Student: The target is the chi subunit of DNA polymerase III: MSQALFYVLEPTSPAATTDGQLKFVCQLAHYYYSQNARVYVLAQDKEQALLIDEALWQYDVSEFTPHNLVGEGPKSGSPIEIGWGTLRSSGRRHVLINLAQEVASFAVSFAQVVDFVPCEEKSKQQARERYKIYRNAGRAMQTEILK

The starting antibody Fv is: VH: EVQLQESGPSLVKPSQTLSLTCSVTGDSVTSRIWSWIRKFPGNKLEYMGYISVSGSTLYHPSLKSRISITRDTSKNQHYLQLSSVTTEDTATYYCANILLAYWGEGTLVTVSA VL: DIVLTQSPATLSVTPGDSVSLSCRASQSVFIRLHWYQQKSHESPRLLIKYADVLLSGIPSRFSGSGSGTDFTLSINSVETEDFGMYFCQQYNEGLLTFGGGTKLEIK

Here is the predicted structure of the unmutated complex.
């Protein structure tokens, strides 16, 4: 069963700040990795993808979390891969962690999608549009509030 | 803002243990991976190793038998110990985060009889 | 162990000259190559990350390029405050290495 999980960010949440969001994304990626899932983190752009790459280096949750950027040669098989824009993951993966504004055309290939509802109103509207797309694709929808 | 400051003796005798402290302000010592780097006379930099968020360490292979990196969460500090030093260990020692974006001011340690 | 080889060891230039500093890796590091400046009696300062991403507050006369094994730091129209040491650095899976450095000095 395909699923979509939305995290609703409250303004007072530690995850509502730029650094807090990066840390939370790293914790999510590590969580799914620890469950033997293969993860694709899709950023809006290269700048955001590089910030996520840095954060995975910096926020060691337990031990080294294996990851690579899309386009790295021998590392294209790492359990966690980070891309941006319209770039696809190398091979099939179980979990998409989406930070992009629009739903990627390849999102349908992921059994689990994780997405966010940010605090800013325009971004909330974009998240509502993504929610509708996942729902119309037949995904089981879940919502969690991050306080 | 993250700030790092090294402290310790500036002169150490051969065969002794070099002990340095890095004091961290603006962040918790357990929230990031912290590193030690040294710069030799002649401007060569050597990455020595790190202590992770979980407390695990990784050391440069050439130093593995002599190096220890530890921390004290109550003092918000991490430490470098390098045993059995020789004059070849004379260098400026820096602490930094893993990404090497935040550096301490560095402390010169001279190993001399 | 990934060896980073910087060349030349020393560049002697006049303010206003444009220069390029080379860093070559013994095996591919993809874009994970970073550049640091260290002036006399100062700590190293990160200038460029991921081969070509200029950090905030660094003058636009600095730029980086390259991927894989061959990387270049360029300074367009050197200013007097630019003299000092320049190091390339890579990190991958916890083991970090530095290049031997290039000294940029006044002619």

Tutor: All structures and outcomes here come from comparing computed models, not from measurement.

Student: Numbering sequentially along each chain, the first design has tyrosine in place of light Phe30 and serine in place of light Arg32. The phenylalanine lies against target Leu69, Gly71 and Glu72, and the arginine forms salt bridges with target Asp53 and Glu72. What happens?

Tutor: Predicted binding is far weaker, so the start remains our reference. No reliable pose emerges. Serine cannot replace those salt bridges, a plausible cause, though the tyrosine may contribute.

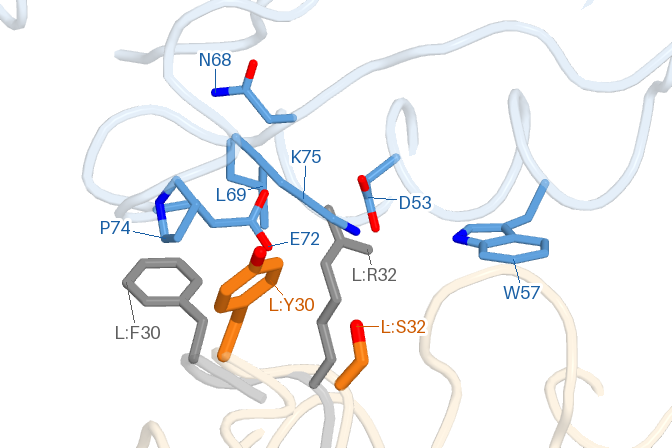
Tyrosine in place of light Phe30 and serine in place of light Arg32, overlaid on the earlier pose near target Asp53, Leu69 and Glu72, with old side chains gray, new ones orange and target residues blue. The close-ups each come from a single predicted structure, whose polar contacts are dashed; only those that persist from model to model count as bonds in the text.

Student: What about aspartate in place of heavy Ser54 and methionine in place of heavy Ile98? The serine hydrogen-bonds to the backbone of target Ser62, and the isoleucine rests on target Trp57 and Gln58.

Tutor: Predicted binding is about the same, and neither is kept. The aspartate makes a backbone hydrogen bond with target Val61, and heavy Ile33 and Ser52 gain hydrogen bonds, but methionine retains only Trp57. Gains and losses may cancel.

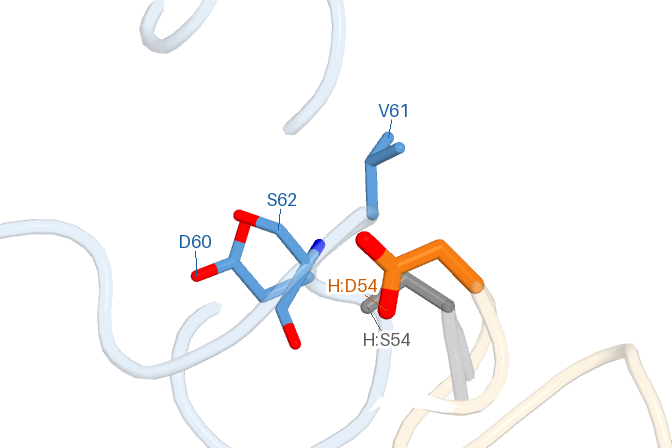
Aspartate in place of heavy Ser54, beside target Asp60, Val61 and Ser62.

Student: Next is valine in place of heavy Ile33, with lysine in place of light Asn92. Both old residues graze target Trp57, and the isoleucine also brushes Gln58.

Tutor: This comes out ahead in the prediction and becomes the reference. Valine settles against target Gln58, their backbones hydrogen-bonded, while lysine reaches target Glu72 and heavy Val53 meets target Tyr59. The smaller side chain may let CDR-H1 sit closer, and lysine suits an acidic neighbour, but the credit cannot be divided.

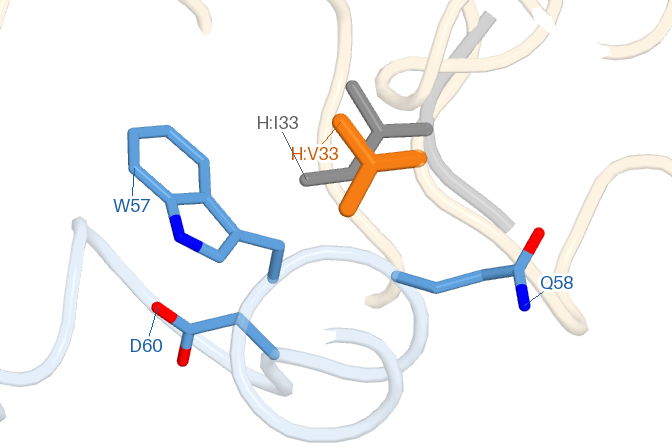
Valine in place of heavy Ile33, near target Trp57, Gln58 and Asp60.

Student: And serine in place of heavy Ala101, with proline in place of light Gly94? The alanine has no consistent contact, and the glycine only skims target Trp57.

Tutor: The pair is expected to enhance affinity, and both carry forward. Serine stays off the target, while proline sits against target Phe64. Heavy Val33, Ser54 and Leu58 gain contacts with target Asp60, Val61 and Glu63, respectively. Proline may stiffen CDR-L3 and offer the aromatic ring a nonpolar surface, though serine could help indirectly.

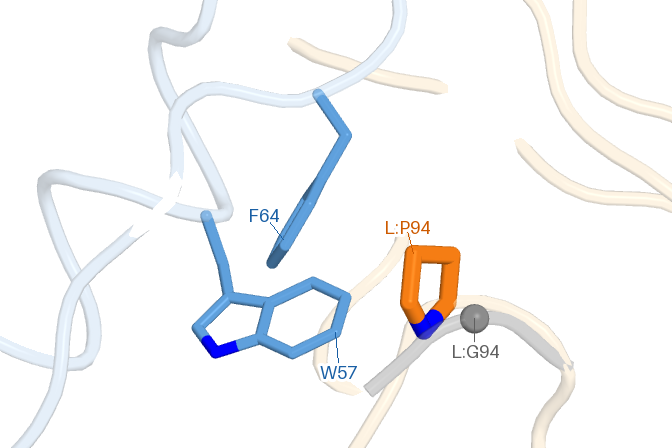
Proline in place of light Gly94, with target Trp57 and Phe64.

Student: Suppose we have tyrosine in place of heavy Val33 and leucine in place of light Lys92. The valine touches target Gln58 and Asp60, and the lysine now has a salt bridge with target Glu72.

Tutor: That falls far behind in the prediction, so the reference stands. Tyrosine touches Gln58 without the backbone hydrogen bond, leucine cannot form the salt bridge, and heavy Val53 and Ser54 lose contacts with target Asp60 and Val61. The bulky ring may displace neighbouring CDR-H2.

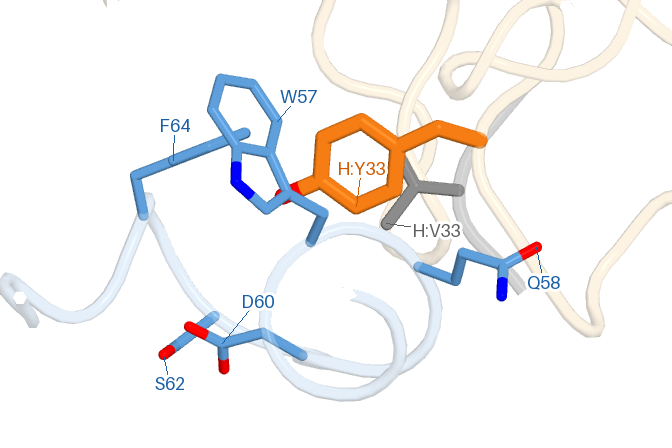
Tyrosine in place of heavy Val33, among target Trp57, Gln58, Asp60 and Phe64.

Student: How about leucine in place of heavy Val53 and glutamine in place of heavy Asn97? The valine lies along target Tyr59, Asp60 and Val61, while the asparagine hardly reaches target Gln58.

Tutor: Predicted binding is weaker, and both are dropped. Leucine preserves a backbone hydrogen bond to Asp60 but no longer nestles against it, and glutamine stays marginal. Heavy Arg32 and Leu99 lose target Tyr59 and Gln58, respectively, though Leu99 gains Trp57. Either longer side chain might disturb a close fit.

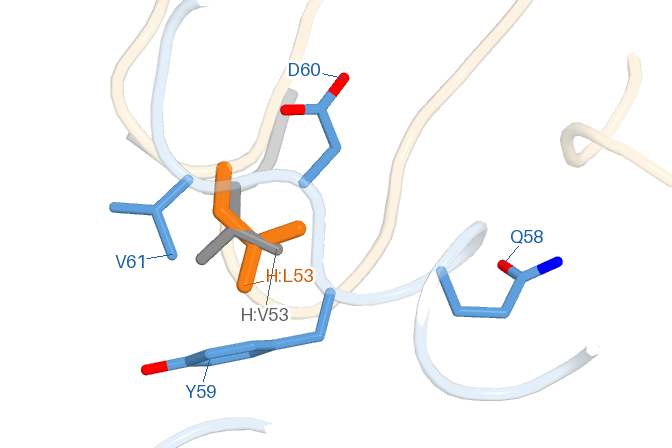
Leucine in place of heavy Val53, alongside target Tyr59, Asp60 and Val61.

Student: Another design has histidine in place of that same heavy Asn97 and isoleucine in place of light Tyr50. The tyrosine covers target Leu50, Asp53 and Glu54, and hydrogen-bonds to Asp53.

Tutor: This is expected to reduce affinity sharply, leaving the reference unchanged. The pose is too uncertain to show new contacts. Isoleucine lacks both the broad ring and the hydroxyl, a likely cost, but histidine may also fit poorly.

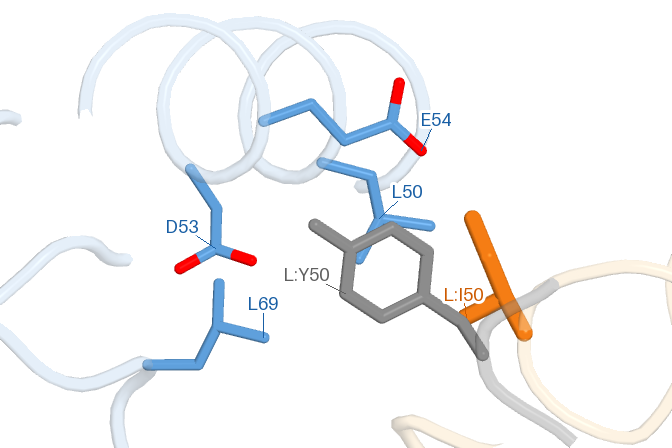
Isoleucine in place of light Tyr50, near target Leu50, Asp53 and Glu54.

Student: What does glutamate in place of heavy Arg32 do alone? The arginine leans on target Gln58 and Tyr59.

Tutor: It comes out behind in the prediction, so arginine stays. Glutamate finds no lasting contact, and the hydrogen bonds from heavy Val33 to target Gln58 and heavy Tyr50 to target Glu63 disappear. A shorter, negative side chain probably suits this acidic region poorly.

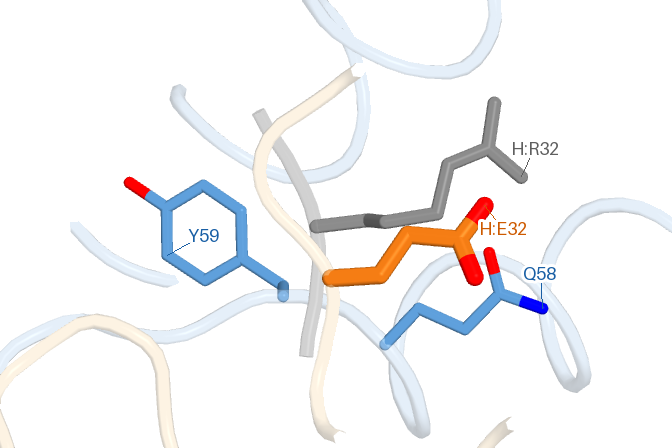
Glutamate in place of heavy Arg32, with target Gln58 and Tyr59.

Student: Then comes tyrosine in place of heavy Ser56, which touches target Glu63, and asparagine in place of light Pro94, which touches target Phe64.

Tutor: Predicted binding is weaker, and the reference holds. Tyrosine still meets Glu63, but heavy Tyr50 and Leu58 let go of it, and asparagine makes no stable contact. Crowding around Glu63, losing the proline's fit against Phe64, or both could be responsible.

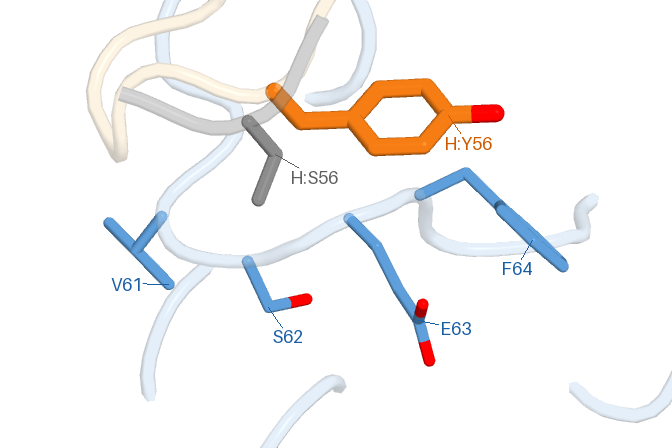
Tyrosine in place of heavy Ser56, beside target Ser62, Glu63 and Phe64.

Student: What of glutamine in place of heavy Leu99 and threonine in place of light Ile31? The leucine contacts target Glu54 and Gln58, and the isoleucine contacts target Leu69.

Tutor: The design lands far behind in the prediction and is set aside. Glutamine hydrogen-bonds to the backbone of Glu54 and threonine to target Glu72, but the pose shifts, and the heavy chain loses contacts with target Tyr59 and Asp60. New hydrogen bonds apparently do not repay the lost nonpolar packing.

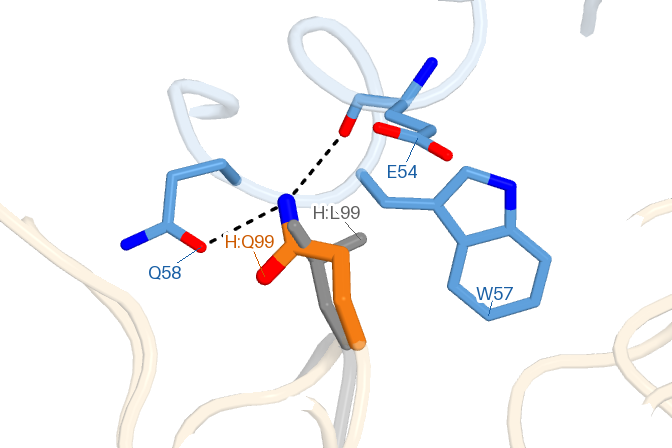
Glutamine in place of heavy Leu99, near target Glu54, Trp57 and Gln58.

Student: And threonine in place of heavy Ser52, with proline in place of heavy Ser56? The first serine hydrogen-bonds to the backbone of target Val61, and the second rests on target Glu63.

Tutor: It draws roughly level in the prediction, so both serines remain. Threonine loses the hydrogen bond, while proline touches target Ser62 as well as Glu63, perhaps compensating.

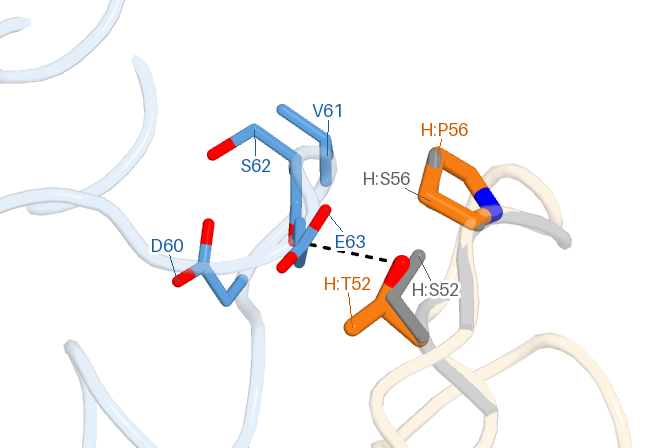
Threonine in place of heavy Ser52 and proline in place of heavy Ser56, along target Asp60 to Glu63.

Student: Consider threonine in place of heavy Ser31, which grazes target Gln58 and Tyr59, and leucine in place of light Ile31, which sits on target Leu69.

Tutor: These are expected to reduce affinity, and neither is adopted. Threonine remains peripheral, and leucine leaves Leu69, only brushing target Glu72. CDR-H2 gains contacts at target Val61 and Ser62 but loses them at Glu63. Both replacements of light Ile31 lose Leu69, suggesting that isoleucine's shape matters, although neither is tested alone.

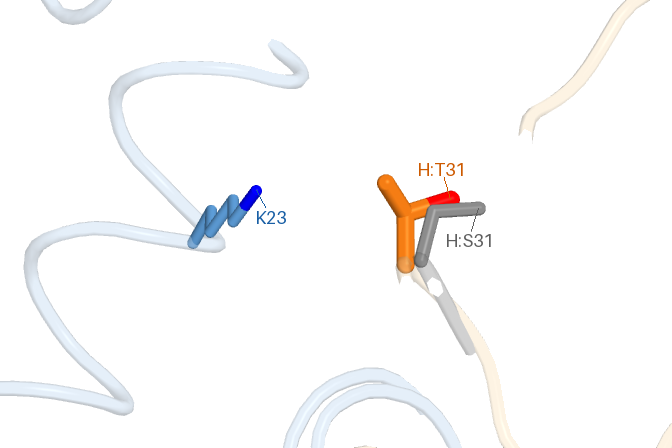
Threonine in place of heavy Ser31, with target Lys23.

Student: What about tyrosine in place of light Lys92, the salt-bridge partner of target Glu72?

Tutor: Expected affinity is essentially unchanged, and lysine stays. Tyrosine only skims target Glu72 and Gly73, so this salt bridge seems dispensable. That points toward heavy Tyr33 as the trouble in the earlier design with light Leu92, without proving it.

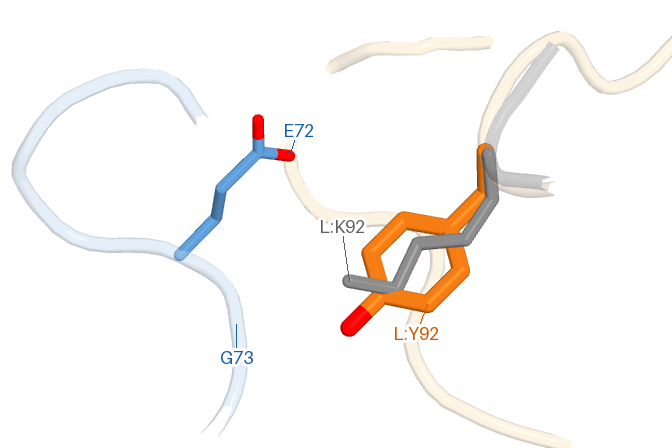
Tyrosine in place of light Lys92, near target Glu72 and Gly73.

Student: And arginine in place of light Tyr91, which lies against target Trp57?

Tutor: Predicted binding is stronger, making this the reference. Arginine also lies against Trp57, while light Arg32 gains target Leu69 and heavy Arg32 loses target Tyr59. These contacts do not clearly explain the gain. A positive charge may favor the tryptophan ring and its acidic surroundings, though no new salt bridge appears.

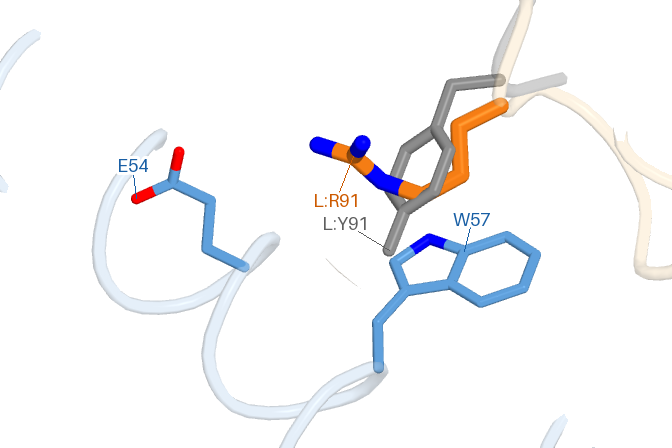
Arginine in place of light Tyr91, beside target Glu54 and Trp57.

Student: Which design is best overall?

Tutor: This one, carrying heavy Val33 and Ser101 with light Arg91, Lys92 and Pro94. Its interface is confidently modelled, and predicted binding is far stronger than at the start: VH: EVQLQESGPSLVKPSQTLSLTCSVTGDSVTSRVWSWIRKFPGNKLEYMGYISVSGSTLYHPSLKSRISITRDTSKNQHYLQLSSVTTEDTATYYCANILLSYWGEGTLVTVSA VL: DIVLTQSPATLSVTPGDSVSLSCRASQSVFIRLHWYQQKSHESPRLLIKYADVLLSGIPSRFSGSGSGTDFTLSINSVETEDFGMYFCQQRKEPLLTFGGGTKLEIK

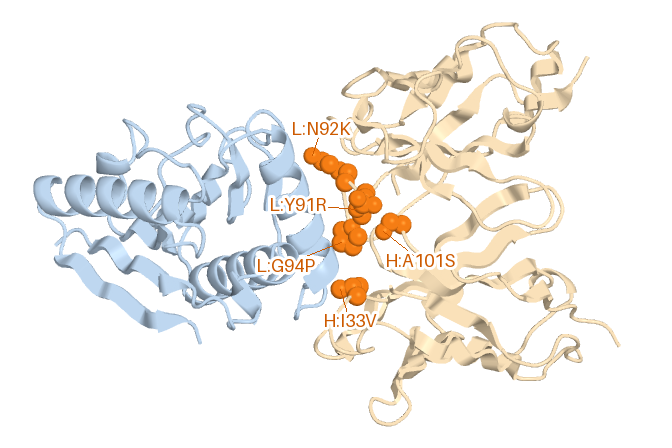
The whole final complex, with the target pale blue, the binder pale orange and side chains that differ from the start as orange spheres.

Student: So what does this target want from a binder?

Tutor: The predictions favor positive charge facing its acidic residues: light Arg32 at target Asp53 and Glu72, and light Lys49, never varied, at Glu54, with light Tyr50 supplying a ring and hydroxyl alongside. Single changes support arginine at light 91, against target Trp57, and arginine over glutamate at heavy 32, by target Gln58. Light 92 seems more forgiving.

They also favor fitted nonpolar side chains, though that evidence comes from paired changes: heavy Ile98 and Leu99 around target Trp57 and Gln58, light Phe30 and Ile31 on target Leu69, and light Pro94 on target Phe64. Compact valines at heavy 33 and 53, with small CDR-H2 neighbours, appear to let the binder follow the target backbone from Gln58 to Glu63. The predictions argue against enlarging those valines, making the nonpolar contacts polar, or giving up light Arg32 or Tyr50.